# Mutating a nanobody against a PqqD family chaperone

The target was a PqqD family peptide modification chaperone from Lachnospiraceae.

Target sequence: MKKTEGYIVKRLEDEYLVLPTGKRTEEVNEVISLSETAGFIYLHAEEAENIDELAQIVGKEYGIDSSEVYEDVKSVVKTLQDKRILL

Starting nanobody, numbered sequentially along the chain: QVQLQESGGGLVQAGGSLRLSCAKSGRTSDVDAMGWFRQAPGKEREFVAAILDIGGKKNYADSVKGRFTILRDKGMNTAYLQMNSLEPEDTAVYYCAANSRASLDPDEFSFWGQGTQVTVSS

Co-folded model of the target and the binder:
Amino acid sequence: MKKTEGYIVKRLEDEYLVLPTGKRTEEVNEVISLSETAGFIYLHAEEAENIDELAQIVGKEYGIDSSEVYEDVKSVVKTLQDKRILL
Amino acid sequence: QVQLQESGGGLVQAGGSLRLSCAKSGRTSDVDAMGWFRQAPGKEREFVAAILDIGGKKNYADSVKGRFTILRDKGMNTAYLQMNSLEPEDTAVYYCAANSRASLDPDEFSFWGQGTQVTVSS
């Protein structure tokens, strides 16, 4: 899955900040804050071809079967797409 | 910031039931867990229940196990506390809470609502 270009991510303790860079700053003037889980999904999104693979990565991290987190991971991905930081 | 708004509090007879709701708004992507705490007059705030956003795992205080159920509705950005078999000792201000740490640990909650009064009469 592909991330939107023109952002960098910075981890601060228990959250992630997604900051616009370069020309993106002409369109976006705010920092996007993600929870620990949403940030983890964002960072690992390009390692997965689809929601199933991403759910396996998330399930492994949290010690939960991927089938039990699938719908929740799908919901987070939708949120990241709505924020236009994930394609 | 995420904003939390409680509703559903009120007066109920002992043995009765009540359902509390907590709606989250604003930066809801900052929320990994939602929970409920309560504070009776003259007592410290105590943990009641929590639920994770991912996977839906739950944690309950021993004093409410079997009587209270925490539920979520992700489509409505809402958590619920179903309270059954209410006792006068359950009388308190109930606070909705949330964290961004994927944690059920009561000490990890950092976002708070304004509270809703629950009064259980004998």
């Amino acid at each position: 899955m592909k991330k939107t270009e023109g952002y960098i991510v910075k981890r601060l303790e228990d959250e992630y900040l997604v900051l616009p860079t370069g020309k993106r700053t002409e369109e976006v003037n705010e920092v996007i804050s993600l929870s620990e889980t949403a940030g983890f999904i964002y960072l690992h999104a390009e390692e997965a071809e689809n929601i199933d693979e991403l759910a396996q990565i998330v399930g492994k991290e949290y010690g939960i079967d991927s089938s039990e987190v699938y719908e929740d991971v799908k919901s987070v991905v939708k949120t990241l797409q709505d924020k236009r930081i994930l394609l | 910031q995420v904003q939390l708004q409680e509703s559903g509090g009120g007066l109920v007879q002992a043995g009765g039931s009540l359902r509390l709701s907590c709606a989250k708004s604003g930066r809801t992507s900052d929320v990994d867990a939602m929970g409920w705490f309560r504070q009776a007059p003259g007592k410290e705030r105590e943990f009641v229940a929590a639920i994770l956003d991912i996977g839906g795992k739950k944690n309950y205080a021993d004093s409410v196990k079997g009587r209270f159920t925490i539920l979520r509705d992700k489509g409505m950005n809402t958590a619920y506390l179903q309270m059954n078999s209410l006792e006068p000792e359950d009388t308190a201000v109930y606070y909705c809470a949330a964290n961004s740490r994927a944690s059920l640990d009561p000490d990890e909650f950092s976002f708070w609502g304004q509270g809703t009064q629950v009064t259980v009469s004998s």

All structures and binding effects were computed, and none was measured.

## Design 1: G55P

Predicted binding for G55P, in the binder's CDR2, was weaker than for the starting nanobody, which remained the running best. Proline restricts a backbone that glycine leaves flexible, but neither version could be placed reliably on the target, so no contacts explained the loss.

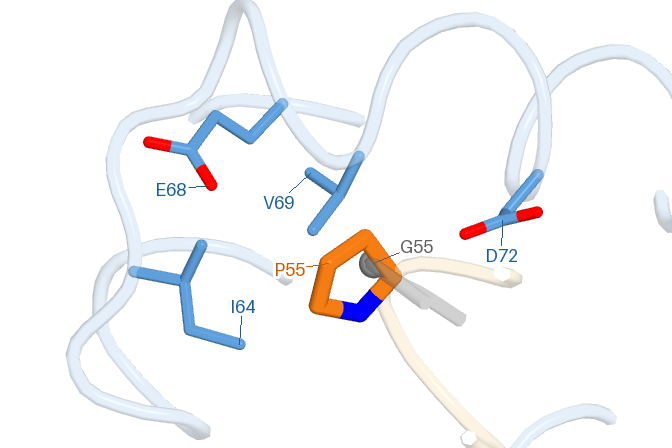
G55P near target I64, E68, V69 and D72, with the old side chain gray, the new one orange and target residues blue. Throughout, dashed lines are the polar contacts of just the one model drawn; some don't hold up in repeat predictions, and the text doesn't count them.

## Design 2: G56M

The neighboring CDR2 mutation, G56M, was judged a loss in predicted affinity and was dropped. The binding position was still uncertain, leaving the cause unknown.

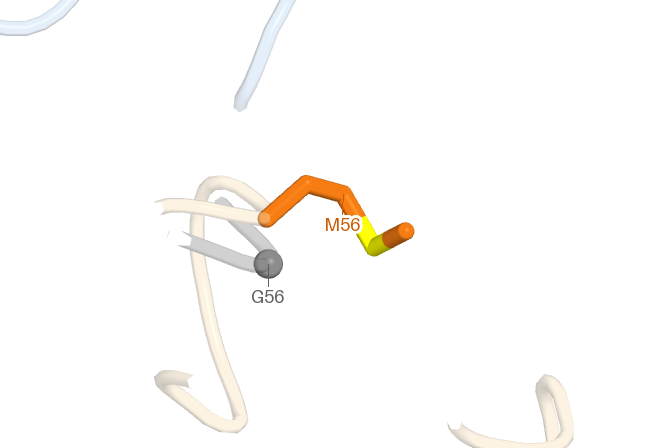
G56M, with no target residue near enough to draw.

## Design 3: S29L

For S29L, in CDR1, modelled binding became far better. The nanobody now settled into a defined position, with L29 against target L34, A38, V76, T79 and L80 and its backbone hydrogen-bonded to that of target S35. Leucine probably anchored the loop in this largely hydrophobic patch as a small, polar serine could not. This became the running best.

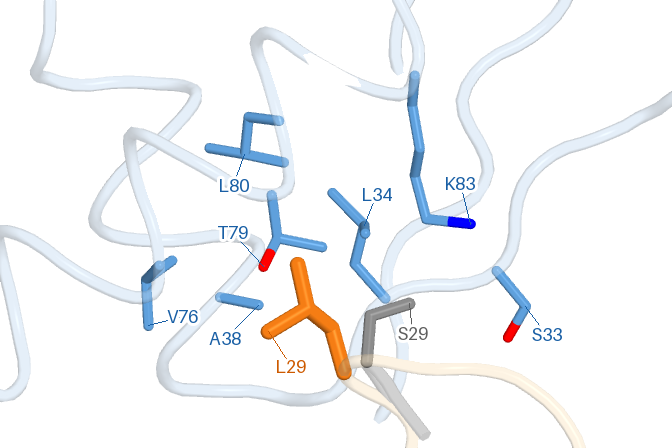
S29L among target L34, A38, V76, T79 and L80.

## Design 4: L29F, D32E, I54Y and G55S

Combining L29F and D32E in CDR1 with I54Y and G55S in CDR2 led to a large loss of predicted affinity. Previously, L29 had occupied the hydrophobic patch, D32 had hydrogen-bonded to target S35, T37 and the E36 backbone, I54 had rested against target T37, V69 and D72, and the G55 backbone had bonded to target D72.

The variant had no reliable placement and was discarded. Every replacement added bulk, so crowding was plausible, but no single mutation could be blamed.

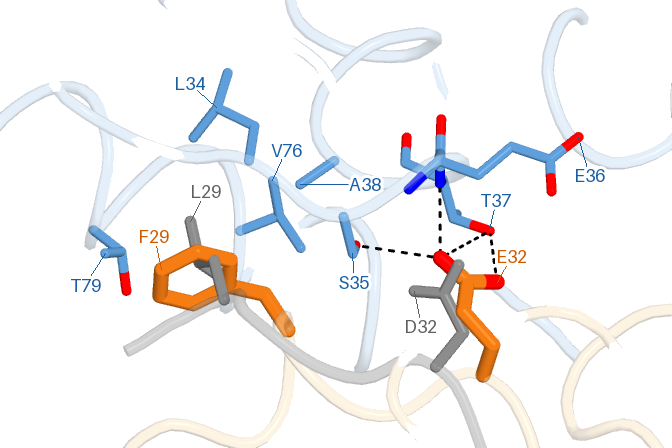
L29F and D32E with target residues L34 through A38, V76 and T79.

## Design 5: L29M, D30E, S100D and A102P

Placing L29M and D30E in CDR1 and S100D and A102P in CDR3 sent computed binding far below the running best. M29 shifted toward target I32 and K83, while E30 met target A38 and V76, formerly partners of L29. The shorter D30 had only grazed target S35.

D100 kept the serine's contacts but brought negative charge near target E15, and P102 lay against target E36 where alanine had met target Y62. Hydrogen bonds from binder T28 to target K83 and from binder D32 to the target E36 backbone disappeared. Repulsion and a displaced anchor may both have contributed, and none of the mutations was kept.

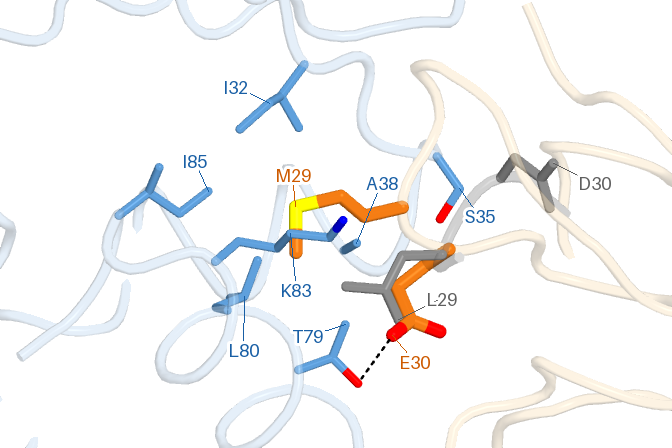
L29M and D30E near target I32, S35, A38, T79, L80 and K83.

## Design 6: R27Y, T28W, D30N and I54S

With R27Y, T28W and D30N in CDR1 and I54S in CDR2, the nanobody was predicted to bind far less tightly. R27 and D30 had made only glancing contacts, but T28 had hydrogen-bonded to target K83, and I54 had covered target T37, V69 and D72. Losing those interactions might explain why no dependable complex emerged, although the effects were not separated. The running best stood.

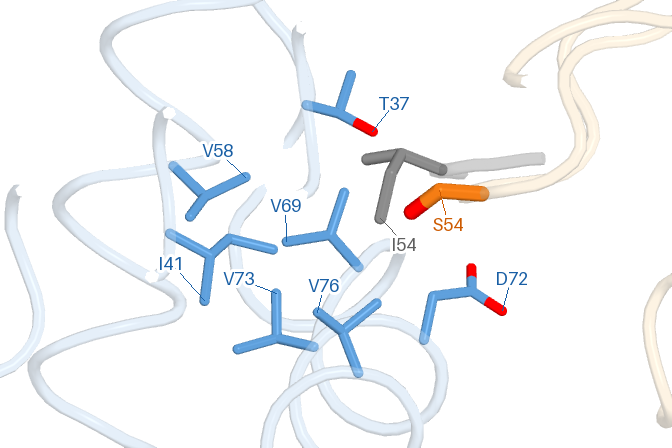
I54S laid onto the earlier design's pose, near target T37, V69, D72 and V76.

## Design 7: A102Y

Predicted binding strength for A102Y, in CDR3, was higher than for the running best. Alanine had contacted target Y62, whereas tyrosine reached both Y62 and T37 of the target. The broad ring apparently outweighed the loss of the bond from binder T28 to target K83 and of contact between binder L29 and target A38. A102Y was carried forward with S29L.

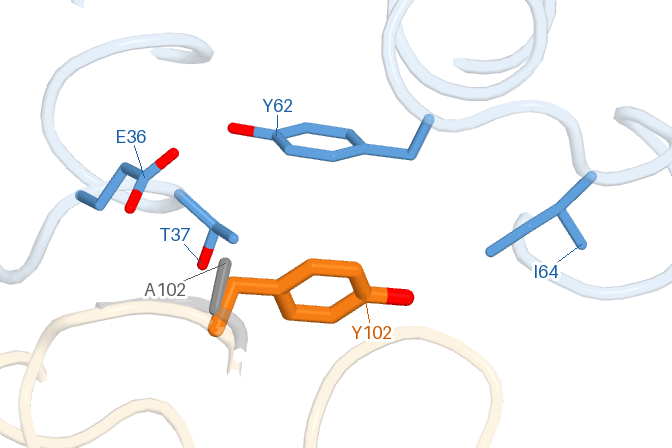
A102Y beside target E36, T37, Y62 and I64.

## Design 8: G55L

The verdict on G55L, in CDR2, was a large predicted loss. The contacts did not explain it: the backbone bond to target D72 survived, leucine met target I64, and binder K74 gained a salt bridge to target D72. Since proline had also done worse here, the loop may have needed glycine's small size or conformational freedom. G55 was retained.

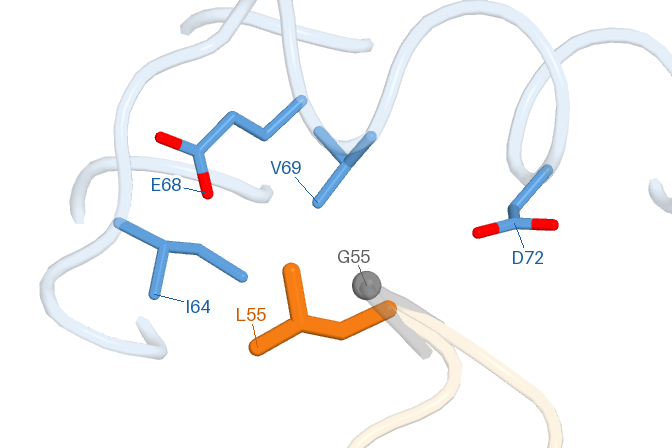
G55L near target I64, E68, V69 and D72.

## Design 9: D32Y

In the case of D32Y, in CDR1, modelled binding became far worse. Despite lying near the like charge of target E36, aspartate had hydrogen-bonded to target S35 and T37 and to the backbone of target E36 and T37. Tyrosine left the nanobody without a convincing placement, suggesting that this polar site suited a compact hydrogen-bond acceptor. D32 stayed.

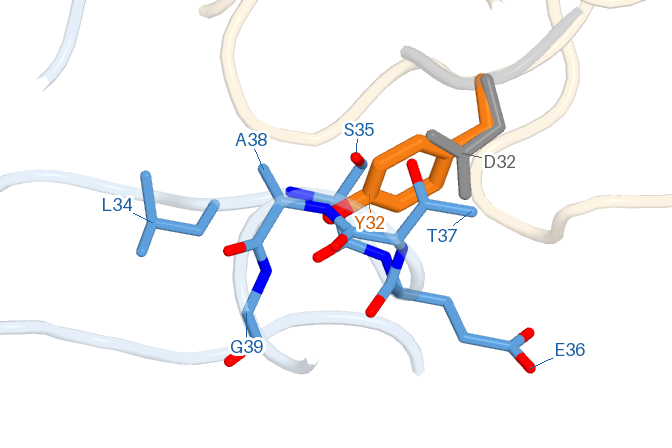
D32Y laid onto the earlier design's pose, beside target residues L34 through G39.

## Design 10: S100L

The CDR3 mutation S100L yielded a gain in predicted affinity. Leucine preserved the contact with target S35 and the backbone bond to target E36, and also reached target D14.

CDR1 adjusted too. R27 gained a salt bridge to target E15 and a backbone bond to target S33, and T28 bonded to target E15, while L29 lost its hold on target S35 and L80. The benefit could have come from the longer side chain, the rearrangement or both. S100L joined the running best.

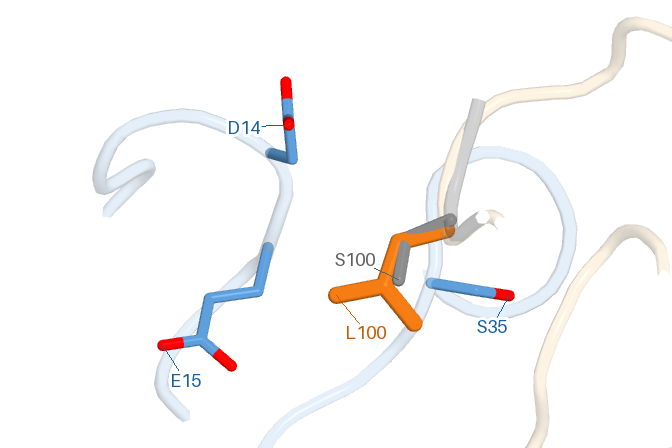
S100L with target D14, E15 and S35.

## Design 11: D53F, K58T, N99D and R101G

Introducing D53F and K58T in CDR2 with N99D and R101G in CDR3 raised computed binding above the running best. D53F removed a negative charge near target D72, plausibly relieving repulsion, although the ring only brushed that residue. Position 58 had no lasting target contact before or after.

D99 put a like charge near target D14, and G101 gave up most of arginine's contact with that residue. Elsewhere, binder D30 gained hydrogen bonds to target S35 and binder T28 settled against target S33, while the hydrogen bonds that R27 and T28 had just acquired were lost. All four mutations were carried forward, though none could be credited individually.

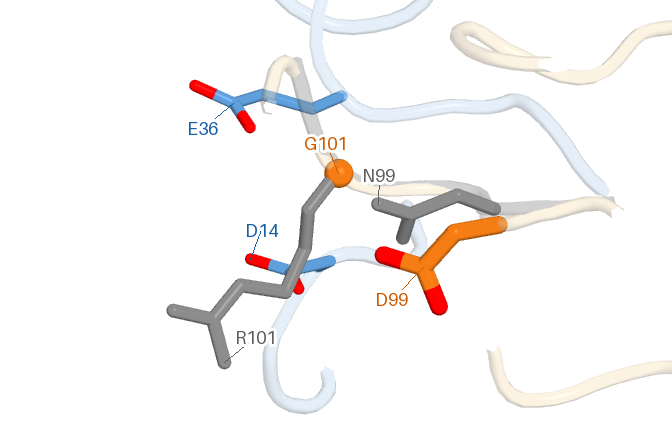
R101G and N99D near target D14 and E36.

## Design 12: L100R

With L100R, in CDR3, the nanobody was expected to bind about as tightly as before. Leucine had lain against target E15 and S35. Arginine kept the backbone bond to target E36 and added a salt bridge to target E15 and a hydrogen bond to target S33, and binder L29 regained some earlier contacts. However, binder Q1 and T28 lost their bonds to those same residues, E15 and S33, so the changes may have cancelled. Leucine was kept.

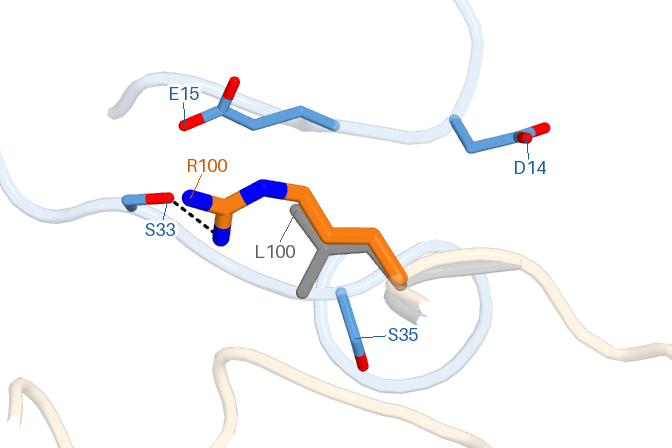
L100R among target D14, E15, S33 and S35.

## Design 13: L100F

Modelled binding for L100F was weaker than for the running best, which stayed unchanged. Phenylalanine retained leucine's partners and added target D14, but binder Q1 and T28 again lost their hydrogen bonds. Unlike arginine, the ring offered no polar interactions in return, which may explain the difference.

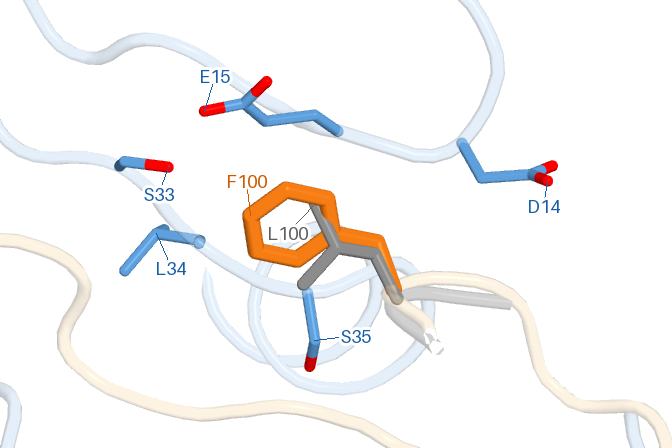
L100F beside target D14, E15, S33, L34 and S35.

## Design 14: F53Y

F53Y, in CDR2, was judged neutral for predicted affinity. Where phenylalanine had skimmed target D72, tyrosine pressed against target D72 and V76, but binder D30 lost its hydrogen bonds to target S35. Better packing in one loop seemed to be offset in another, and the mutation was not adopted.

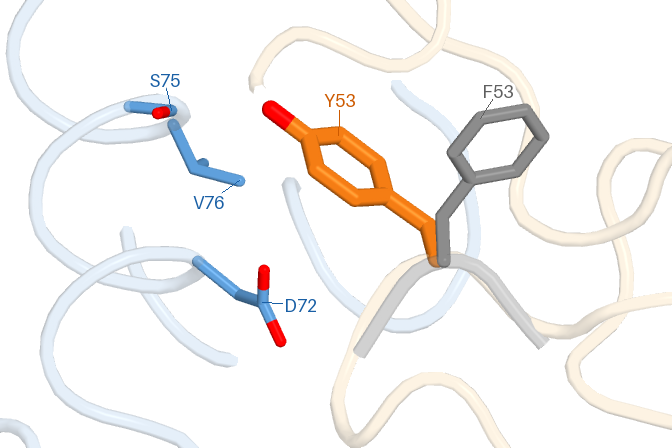
F53Y near target D72, S75 and V76.

## Design 15: R27K

As for R27K, in CDR1, computed binding stayed about where it was. Arginine had formed a salt bridge with target E15 and touched target S33, whereas lysine held no steady contact. Binder Q1 also lost its bond to target E15, while binder D32 gained one to the target E36 backbone. The salt bridge therefore appeared dispensable, though R27 remained in the running best.

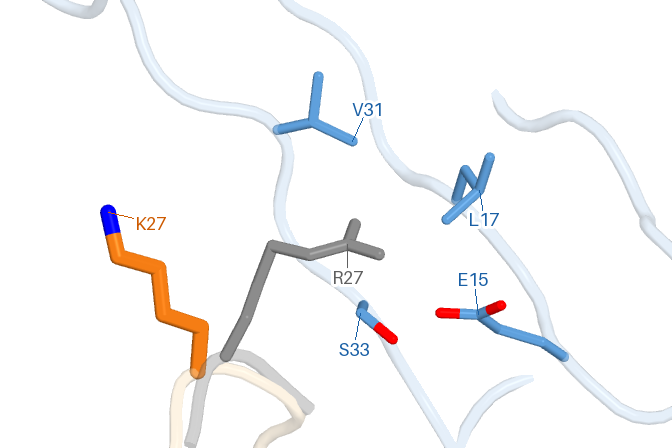
R27K with target E15, L17, V31 and S33.

## Design 16: L29F

On its own, the CDR1 mutation L29F produced a loss of predicted affinity. In the running best, leucine contacted target I32, L34, T79 and K83 and made a backbone bond to target S33. Phenylalanine kept only the contacts with T79 and K83, and binder Q1 lost its bond to target E15. The rigid ring probably fitted the patch less well than branched leucine, and it was rejected.

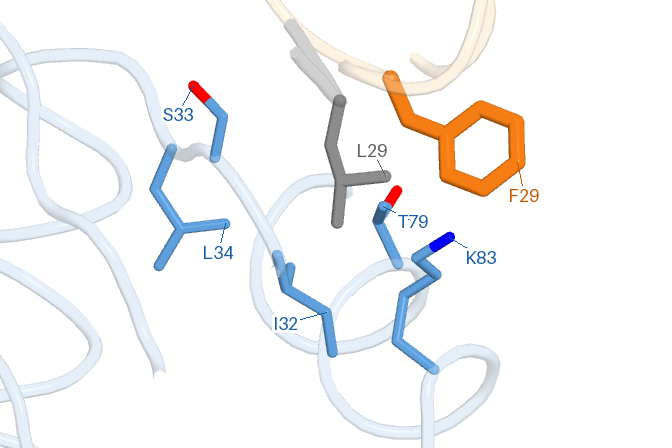
L29F among target I32, S33, L34, T79 and K83.

## The final design and the target's preferences

Design 11 was the best overall, carrying S29L, D53F, K58T, N99D, S100L, R101G and A102Y. Its predicted binding was far better than the starting nanobody's, and its interface was modelled with confidence.

Final sequence: QVQLQESGGGLVQAGGSLRLSCAKSGRTLDVDAMGWFRQAPGKEREFVAAILFIGGKTNYADSVKGRFTILRDKGMNTAYLQMNSLEPEDTAVYYCAADLGYSLDPDEFSFWGQGTQVTVSS

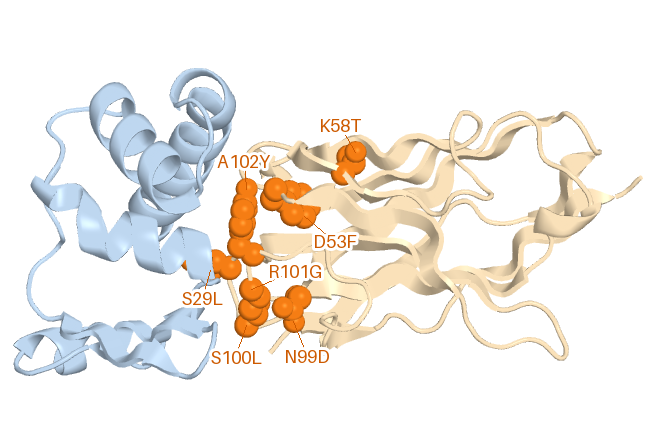
The final complex, with the target pale blue, the binder pale orange and side chains that differ from the start as orange spheres.

The predictions favored, above all, leucine at binder position 29, set into the hydrophobic patch around target L34 and T79. They also favored a compact aspartate at 32, bonding to target S35 and T37, and tyrosine at 102, spanning target T37 and Y62. Position 100, whose backbone bonded to target E36, did about equally well with leucine or arginine. In CDR2, glycine was preferred at 55, while I54 supplied hydrophobic contact but was never tested alone.

Position 53 accepted phenylalanine or tyrosine, and position 27 arginine or lysine. The predictions disfavored phenylalanine at 29 or 100, tyrosine at 32, and proline or leucine at 55.